# Editing a nanobody against 3-oxoacyl-[acyl-carrier protein] reductase

The target is 3-oxoacyl-[acyl-carrier protein] reductase from leotiomyceta.

Target sequence: MASLEGKVIAVTGAASGIGRAVARECASRNARLALADVQRKQLEEFAKELESEGTEVTATVVDVSDSDSVDRWIGATIDHYGRLDGAANIAGIEGDEKVFLITTRSL

Starting nanobody, numbered sequentially along the chain: QVQLVESGGGLVQAGGSLRLSCAASGSISSLDRVGWYRQAPGKQRELVAVINKFGSTDYADSVEGRSTISSDNAKNTVYLQLSSLKPEDTAVYYCNARRYPGIILDPPEDYWGQGTQVTVSS

Predicted structure:
Amino acid sequence: MASLEGKVIAVTGAASGIGRAVARECASRNARLALADVQRKQLEEFAKELESEGTEVTATVVDVSDSDSVDRWIGATIDHYGRLDGAANIAGIEGDEKVFLITTRSL
Amino acid sequence: QVQLVESGGGLVQAGGSLRLSCAASGSISSLDRVGWYRQAPGKQRELVAVINKFGSTDYADSVEGRSTISSDNAKNTVYLQLSSLKPEDTAVYYCNARRYPGIILDPPEDYWGQGTQVTVSS
């Protein structure tokens, strides 16, 4: 299993569905997580669950159609962790075909 | 509760320099981000510069190249050095501190100072 230890991975749509599963997979590879979703209650419950299992995680309520919301989330993530290494943009993906994207960059 | 006290403002001639100070109650190492904002009469408050707890900085285009933000943890103080000042830099300058209390990052805790006046004469 390829390790993501030391990496900070941002996941949109993290409260449910594929986003939740992606976040769990990244956690199983020892990533630190910055979770985002519009569903506050579900998002916060999931983040606390991951934290209780030993995962470094944050959660931010984000509307991905709002660039100011996304900017605030990315800024808060960098303020918290000091880096951002990749992103999975799951939010807004519906239907039978879904796209999972991880991008990485150095800080 | 974090209290912020700005100092170092005043009257300065165009082309001059000032160093603004933002002294925090308690340790600034407990803050995630400290920033300087400014507001001229009749205008919206705008970001000038920020520094985060890892030392990463960012500047507004209007002051890039002529400003430096820095922190001194031993003095619990964040500084904004302004140089090559222009009359357009005249404003009240506010210190802002941001803290994220836990793993839920919204909303952050924001603290503001009362501001310090900078006046640049031509």

Every structure and binding outcome here is a computed prediction, not a measurement.

## Tyr100→Met/Asp106→Gly

What happens when two polar side chains in the nanobody's CDR3 loop become methionine and glycine? Tyr100 rests against the target's Ala76 and Asp79, hydrogen-bonding to the latter. Asp106 forms a salt bridge with target Arg40, touches Thr60 and Val61, and hydrogen-bonds to the Val61 backbone.

The variant ranks far worse than the start, which remains the incumbent, the best design so far. It has no reliable predicted position on the target. Both edits remove hydrogen-bonding groups, so either could be responsible.

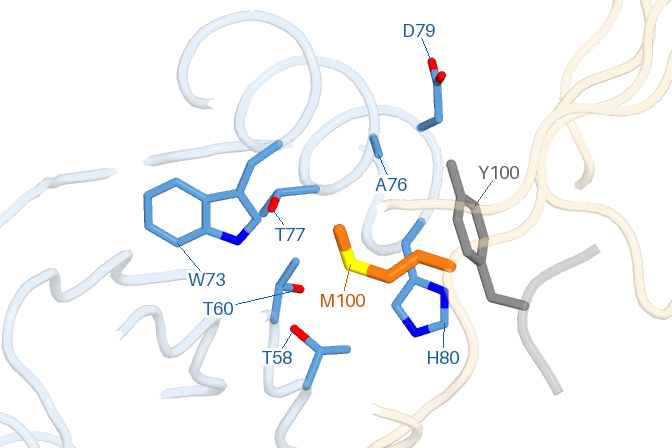
Tyr100→Met, with the old side chain in gray, the new one in orange, and target residues including Ala76, Asp79 and His80 in blue. These views use one predicted model apiece and draw its polar contacts as dashes; only those that persist from model to model count as bonds in the text.

## Arg33→Lys/Leu105→Tyr

How does a different positive residue in CDR1 combine with an aromatic ring in CDR3? Arg33 leans on target Asp79. Leu105 sits between the target's Thr58, on a strand, and Ala76, on a helix, while its backbone hydrogen-bonds to that of Ala59.

Computed binding goes down sharply, and no convincing complex emerges. Tyrosine may be too bulky for leucine's space, though this pair cannot isolate its effect.

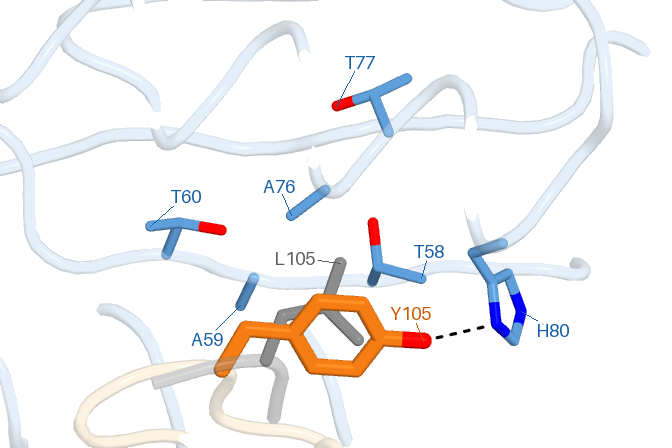
Leu105→Tyr beside target Thr58, Ala59 and Ala76.

## Ile103→Thr/Leu105→Val

Do smaller side chains suit CDR3? Ile103 nestles against target Ala47, Lys48 and Glu51 on a helix and Val57 on the strand. Like Leu105, which contacts target Thr58 and Ala76, it pairs its backbone with Ala59.

This variant is predicted to bind much more weakly, and its placement is uncertain. Both edits shrink the hydrophobic surface and threonine adds a hydroxyl, which plausibly loosens the packing around those backbone bonds.

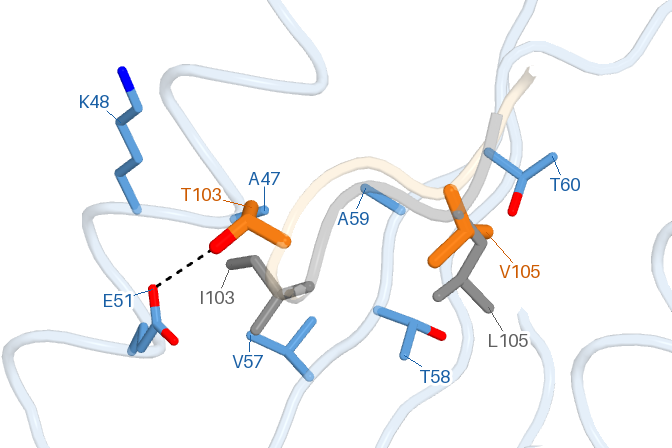
Ile103→Thr/Leu105→Val with target Ala47, Lys48, Glu51 and Val57 through Thr60.

## Leu105→Ile

Does shape matter when size stays the same? Isoleucine is an isomer of the leucine that lies against target Thr58 and Ala76 and bonds to the Ala59 backbone.

The edit is predicted to be very harmful. Ile105 keeps all the same partners, so the contacts do not explain the drop. One possibility is that branching closer to the backbone makes the fit less comfortable.

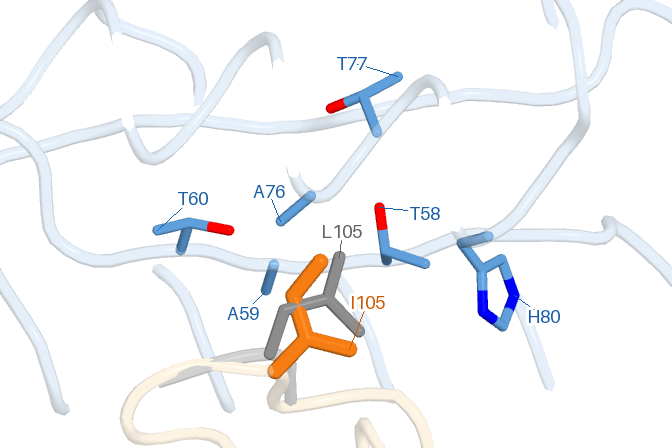
Leu105→Ile among target Thr58, Ala59, Thr60 and Ala76.

## Gly102→Ser/Ile103→Leu

What about the reverse isomer swap at position 103, with a serine next door? In CDR3, Gly102 only grazes target His80, while Ile103 fills the patch formed by target Ala47, Lys48, Glu51 and Val57.

The pair ranks far below the incumbent, with no trustworthy binding geometry. The loop may need glycine's flexibility, isoleucine's shape, or both.

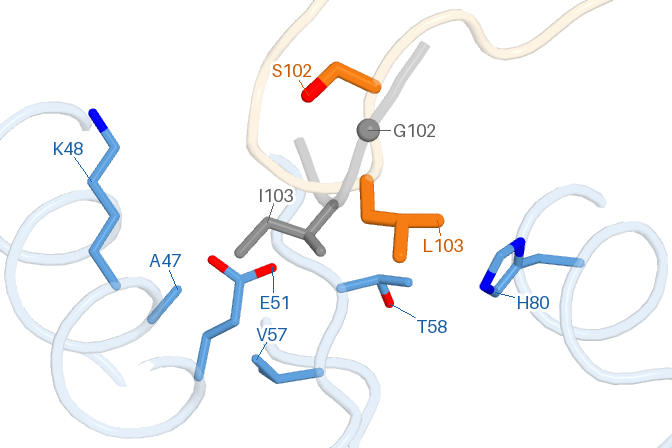
Gly102→Ser/Ile103→Leu with target Ala47, Lys48, Glu51, Val57 and His80.

## Asn52→Asp

How does CDR2 respond to a negative charge? Asn52 brushes the target's Ile78 and Asp79, and aspartate has nearly the same shape.

Computed binding goes down. Asp52 makes no lasting contact, and nanobody Arg33 stops packing against target Asp79. Repulsion between the two aspartates is a reasonable explanation.

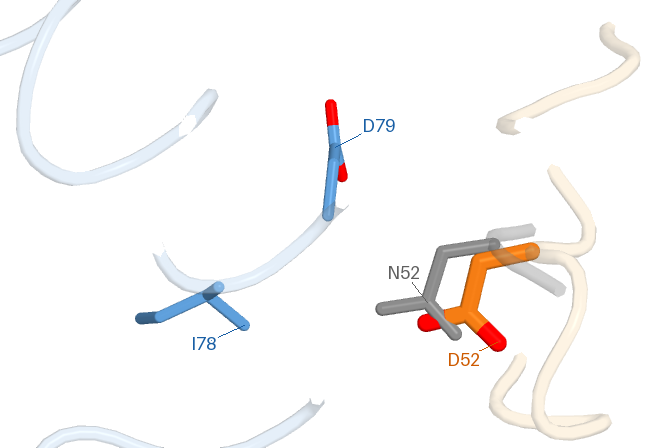
Asn52→Asp near target Ile78 and Asp79.

## Lys53→Arg/Leu105→Tyr

What does tyrosine at 105 do alongside an arginine in CDR2? Lys53 lies against target His80, and Leu105 spans the gap between target Thr58 and Ala76.

Predicted binding is much weaker, and the nanobody finds no dependable position. Both variants containing Tyr105 fare badly, which casts suspicion on the ring, although each carries a second edit.

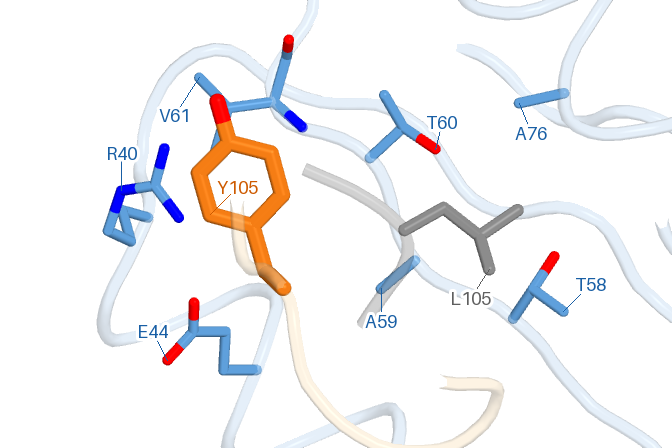
Leu105→Tyr, with the variant laid onto the earlier design's pose, near target Thr58, Ala59, Thr60 and Ala76.

## Gly102→His/Ile104→Val

What if one CDR3 residue grows while another shrinks? Gly102 makes only glancing contact with target His80, and Ile104 rests on Glu44 in a target helix.

The variant ranks far worse, and its structure is too uncertain to read contacts from. Histidine could distort the loop, or valine could cover target Glu44 less well.

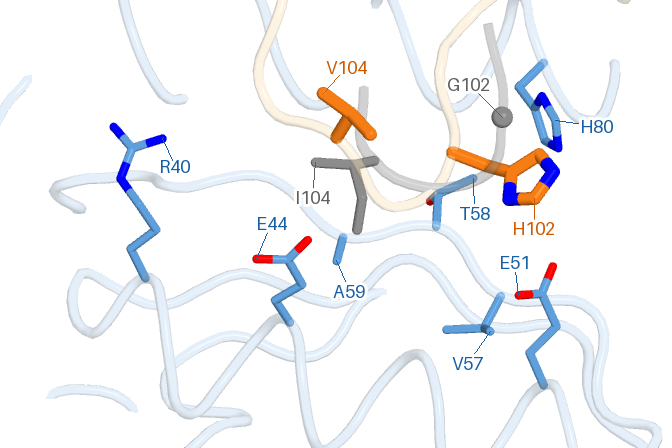
Gly102→His/Ile104→Val with target Arg40, Glu44, Glu51 and His80.

## Gly102→Pro

How does stiffening CDR3 affect it? This edit replaces flexible Gly102, which scarcely reaches target His80, with the most constrained amino acid.

It is predicted to be harmful. Pro102 has no stable partner, and neighboring Ile103 loses its packing against target Ala47, Lys48 and Val57. Glycine probably contributes indirectly, allowing a loop shape that seats Ile103.

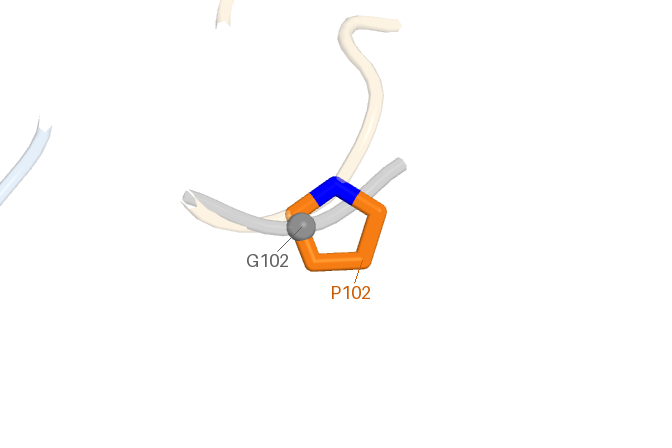
Gly102→Pro, with no target residue close enough to be drawn.

## Tyr100→Lys

Can a positive charge stand in for an aromatic ring beside an acidic target residue? In CDR3, Tyr100 covers target Ala76 and Asp79 and hydrogen-bonds to that aspartate.

Computed binding falls steeply, leaving no well-defined complex. Lysine could in principle form a salt bridge, but that apparently cannot replace tyrosine's broad surface and well-placed hydrogen bond.

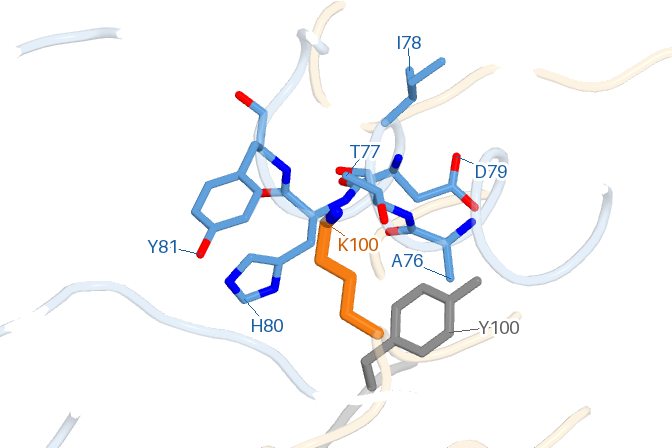
Tyr100→Lys, with the variant laid onto the earlier design's pose, beside target Ala76 through Tyr81.

## Asn52→Val

What does a small hydrophobic residue do in CDR2? The polar Asn52 has only marginal contact with target Ile78 and Asp79.

This variant ranks better and becomes the incumbent. Val52 packs against Gly82 and Leu107 in the target's loop regions, suggesting that a nonpolar side chain suits this spot.

The surrounding interface shifts too. Nanobody Asp32 gains a hydrogen bond to target His80, nanobody Phe54 reaches target Arg32, and nanobody Asp58 meets target Leu107. Meanwhile, the nanobody's Lys53, Phe54 and Asp106 lose their packing against target His80, Gly82 and Thr60, respectively. The benefit may come partly from this resettling.

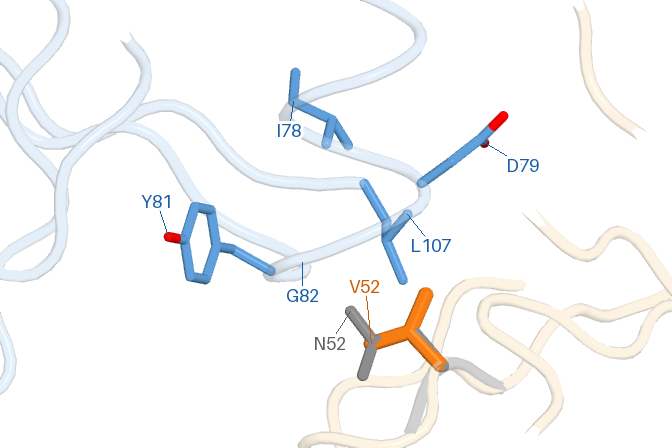
Asn52→Val, with the old binder laid onto the new pose, near target Ile78, Asp79, Gly82 and Leu107.

## Arg33→Lys/Pro107→Asp

With Val52 in place, what comes of a lysine in CDR1 and an aspartate in CDR3? Arg33 now both touches target Asp79 and forms a salt bridge with it. The nanobody's Pro107 has no consistent target contact.

The pair is predicted to bind more tightly, and both edits are carried forward. Lys33 keeps the packing and the salt bridge, while Asp107 finds no steady partner, so the contacts leave the gain unexplained. Because lysine is accepted here, Tyr105 looks the likelier culprit in the earlier Arg33→Lys/Leu105→Tyr variant.

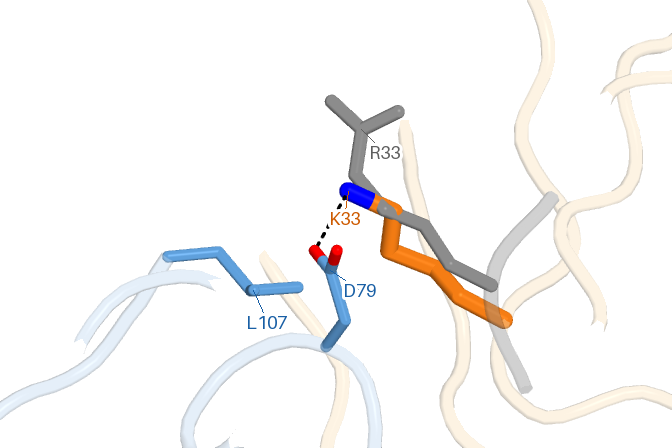
Arg33→Lys with target Asp79 and Leu107.

## Ile104→Val/Asp106→Tyr

What follows from trimming one CDR3 side chain and making another aromatic? In the incumbent, Ile104 contacts target Glu44 and Ala59, and Asp106 makes a salt bridge with target Arg40.

The variant ranks far worse. Val104 still reaches Glu44 but not Ala59, and Tyr106 only skims Arg40. Nanobody Leu105 gains a backbone hydrogen bond to target Thr60, which seems too little to offset the lost packing and charge pairing.

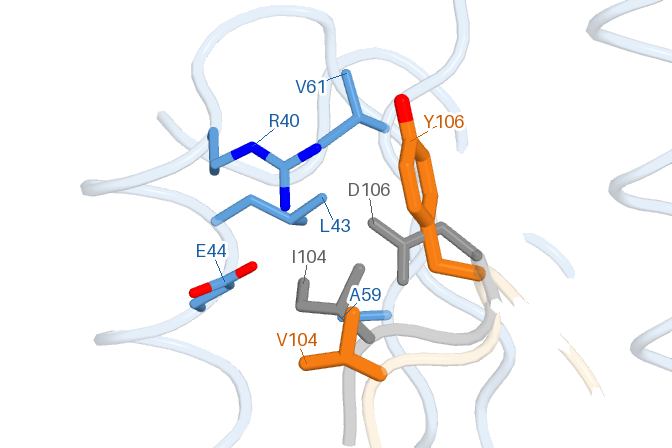
Ile104→Val/Asp106→Tyr with target Arg40, Glu44, Ala59 and Val61.

## Ser56→Asn/Asp106→Asn

How do two asparagines fare, one in CDR2 and one in CDR3? Ser56 lightly touches target Tyr81 and Gly82, while Asp106 pairs its charge with target Arg40.

Computed binding goes up, making this the new incumbent. Asn56 settles against target Gly82. Asn106 gives up the salt bridge but packs against target Val61 and hydrogen-bonds to its backbone. Elsewhere, nanobody Phe54 loses contact with target Arg32. Neutral amides suit exposed backbone and may fit both spots well, though neither edit can be credited alone.

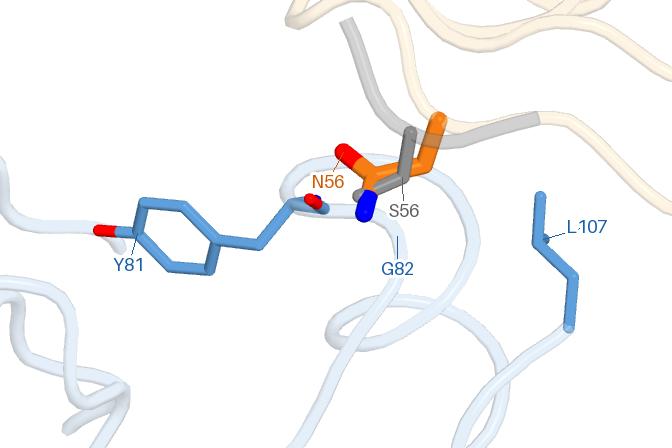
Ser56→Asn beside target Tyr81, Gly82 and Leu107.

## Ile103→Val/Asn106→Met

What is the effect of a shorter side chain at 103 and a nonpolar one at 106? In CDR3, Ile103 still occupies the patch of target Ala47, Lys48, Glu51 and Val57, and Asn106 engages target Val61.

Together the edits are predicted to be very harmful, and the variant cannot be placed with confidence. Valine may underfill the patch, and methionine's side chain cannot reproduce an amide's hydrogen bonding.

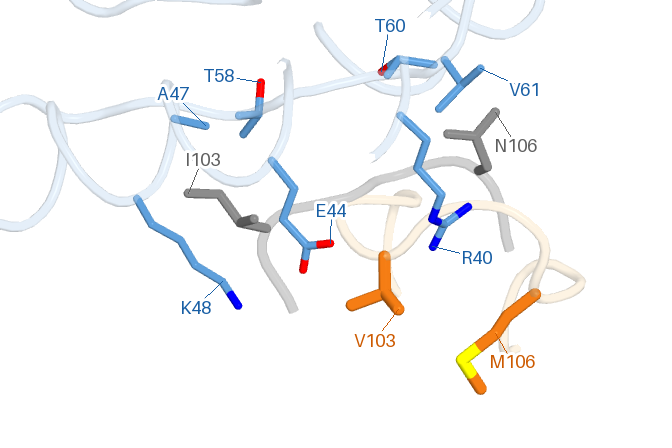
Ile103→Val/Asn106→Met, with the variant laid onto the earlier design's pose, near target Arg40, Ala47, Lys48 and Val61.

## Val52→Ile/Phe54→Trp

Does CDR2 have room for larger hydrophobic residues? Val52 touches target Gly82 and Leu107, and Phe54 lies against target Glu56, His80 and Tyr81.

The variant is predicted to bind more weakly. Ile52 retains Gly82 but loses Leu107. Trp54 hydrogen-bonds to the His80 backbone, yet packs only against Tyr81, and nanobody Asn56 comes away from target Gly82. The extra bulk probably disturbs a close fit.

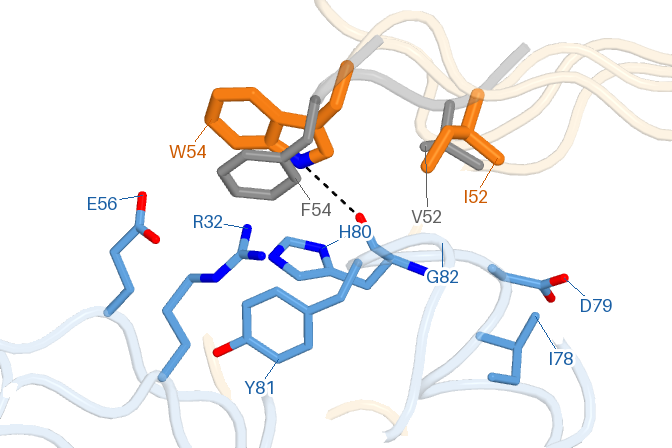
Val52→Ile/Phe54→Trp with target Glu56, His80, Tyr81 and Gly82.

## Arg98→Gln/Ile104→Pro

What happens when CDR3 takes a neutral glutamine and a rigid proline? Arg98 forms a salt bridge with target Asp79, and Ile104 sits against target Glu44 and Ala59.

Computed binding drops a long way, with no credible arrangement of the two proteins, so the incumbent stands. Glutamine cannot make the salt bridge, and proline may bend the stretch that pairs with the target's strand. Either could account for the loss.

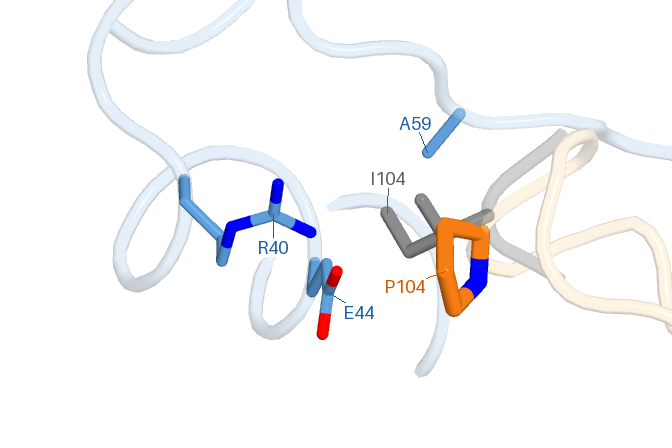
Ile104→Pro near target Arg40, Glu44 and Ala59.

## Arg33→Lys/Asn52→Val/Ser56→Asn/Asp106→Asn/Pro107→Asp

The best design overall carries these five edits. It ranks far better than the starting nanobody, and its interface is predicted with confidence.

Final sequence: QVQLVESGGGLVQAGGSLRLSCAASGSISSLDKVGWYRQAPGKQRELVAVIVKFGNTDYADSVEGRSTISSDNAKNTVYLQLSSLKPEDTAVYYCNARRYPGIILNDPEDYWGQGTQVTVSS

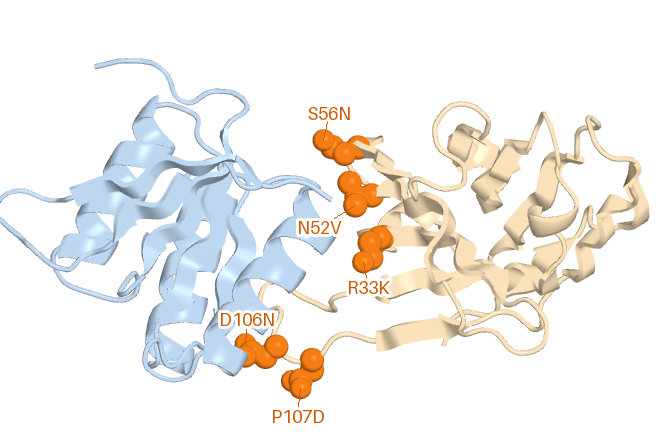
The whole final complex, with the target in pale blue, the nanobody in pale orange, and side chains that differ from the start as orange spheres.

## What this target wants from a binder

The predictions favor a CDR3 that runs along the target's strand, with Ile103 and Leu105 making backbone hydrogen bonds to target Ala59. They also favor keeping the exact sequence Gly102, Ile103, Ile104, Leu105: a flexible residue followed by three aliphatic ones. Every variant that alters this stretch ranks worse, although only positions 102 and 105 are edited alone. At nanobody position 106, the preferred design has an asparagine that bonds to the backbone of target Val61, so a salt bridge to Arg40 appears dispensable.

Around target Asp79, the favored arrangement combines positive charges from nanobody Lys33 and Arg98 with the ring and hydrogen bond of Tyr100. Nearby, nanobody Asp32 hydrogen-bonds to target His80.

In CDR2, the predictions favor compact nonpolar packing. Val52, the only edit shown to be helpful by itself in these predictions, meets target Gly82 and joins nanobody Val50 and Asp58 around target Leu107. Nanobody Phe54 covers target Glu56, His80 and Tyr81, while nanobody Asn56 rests on target Gly82.

The clearest things to avoid in the nanobody are aspartate at 52, lysine at 100, proline at 102 and isoleucine at 105. Paired edits also argue against tyrosine at 105 and against enlarging 52 and 54 together. Overall, the predictions favor preserving the hydrophobic center of CDR3 and tuning the residues around it.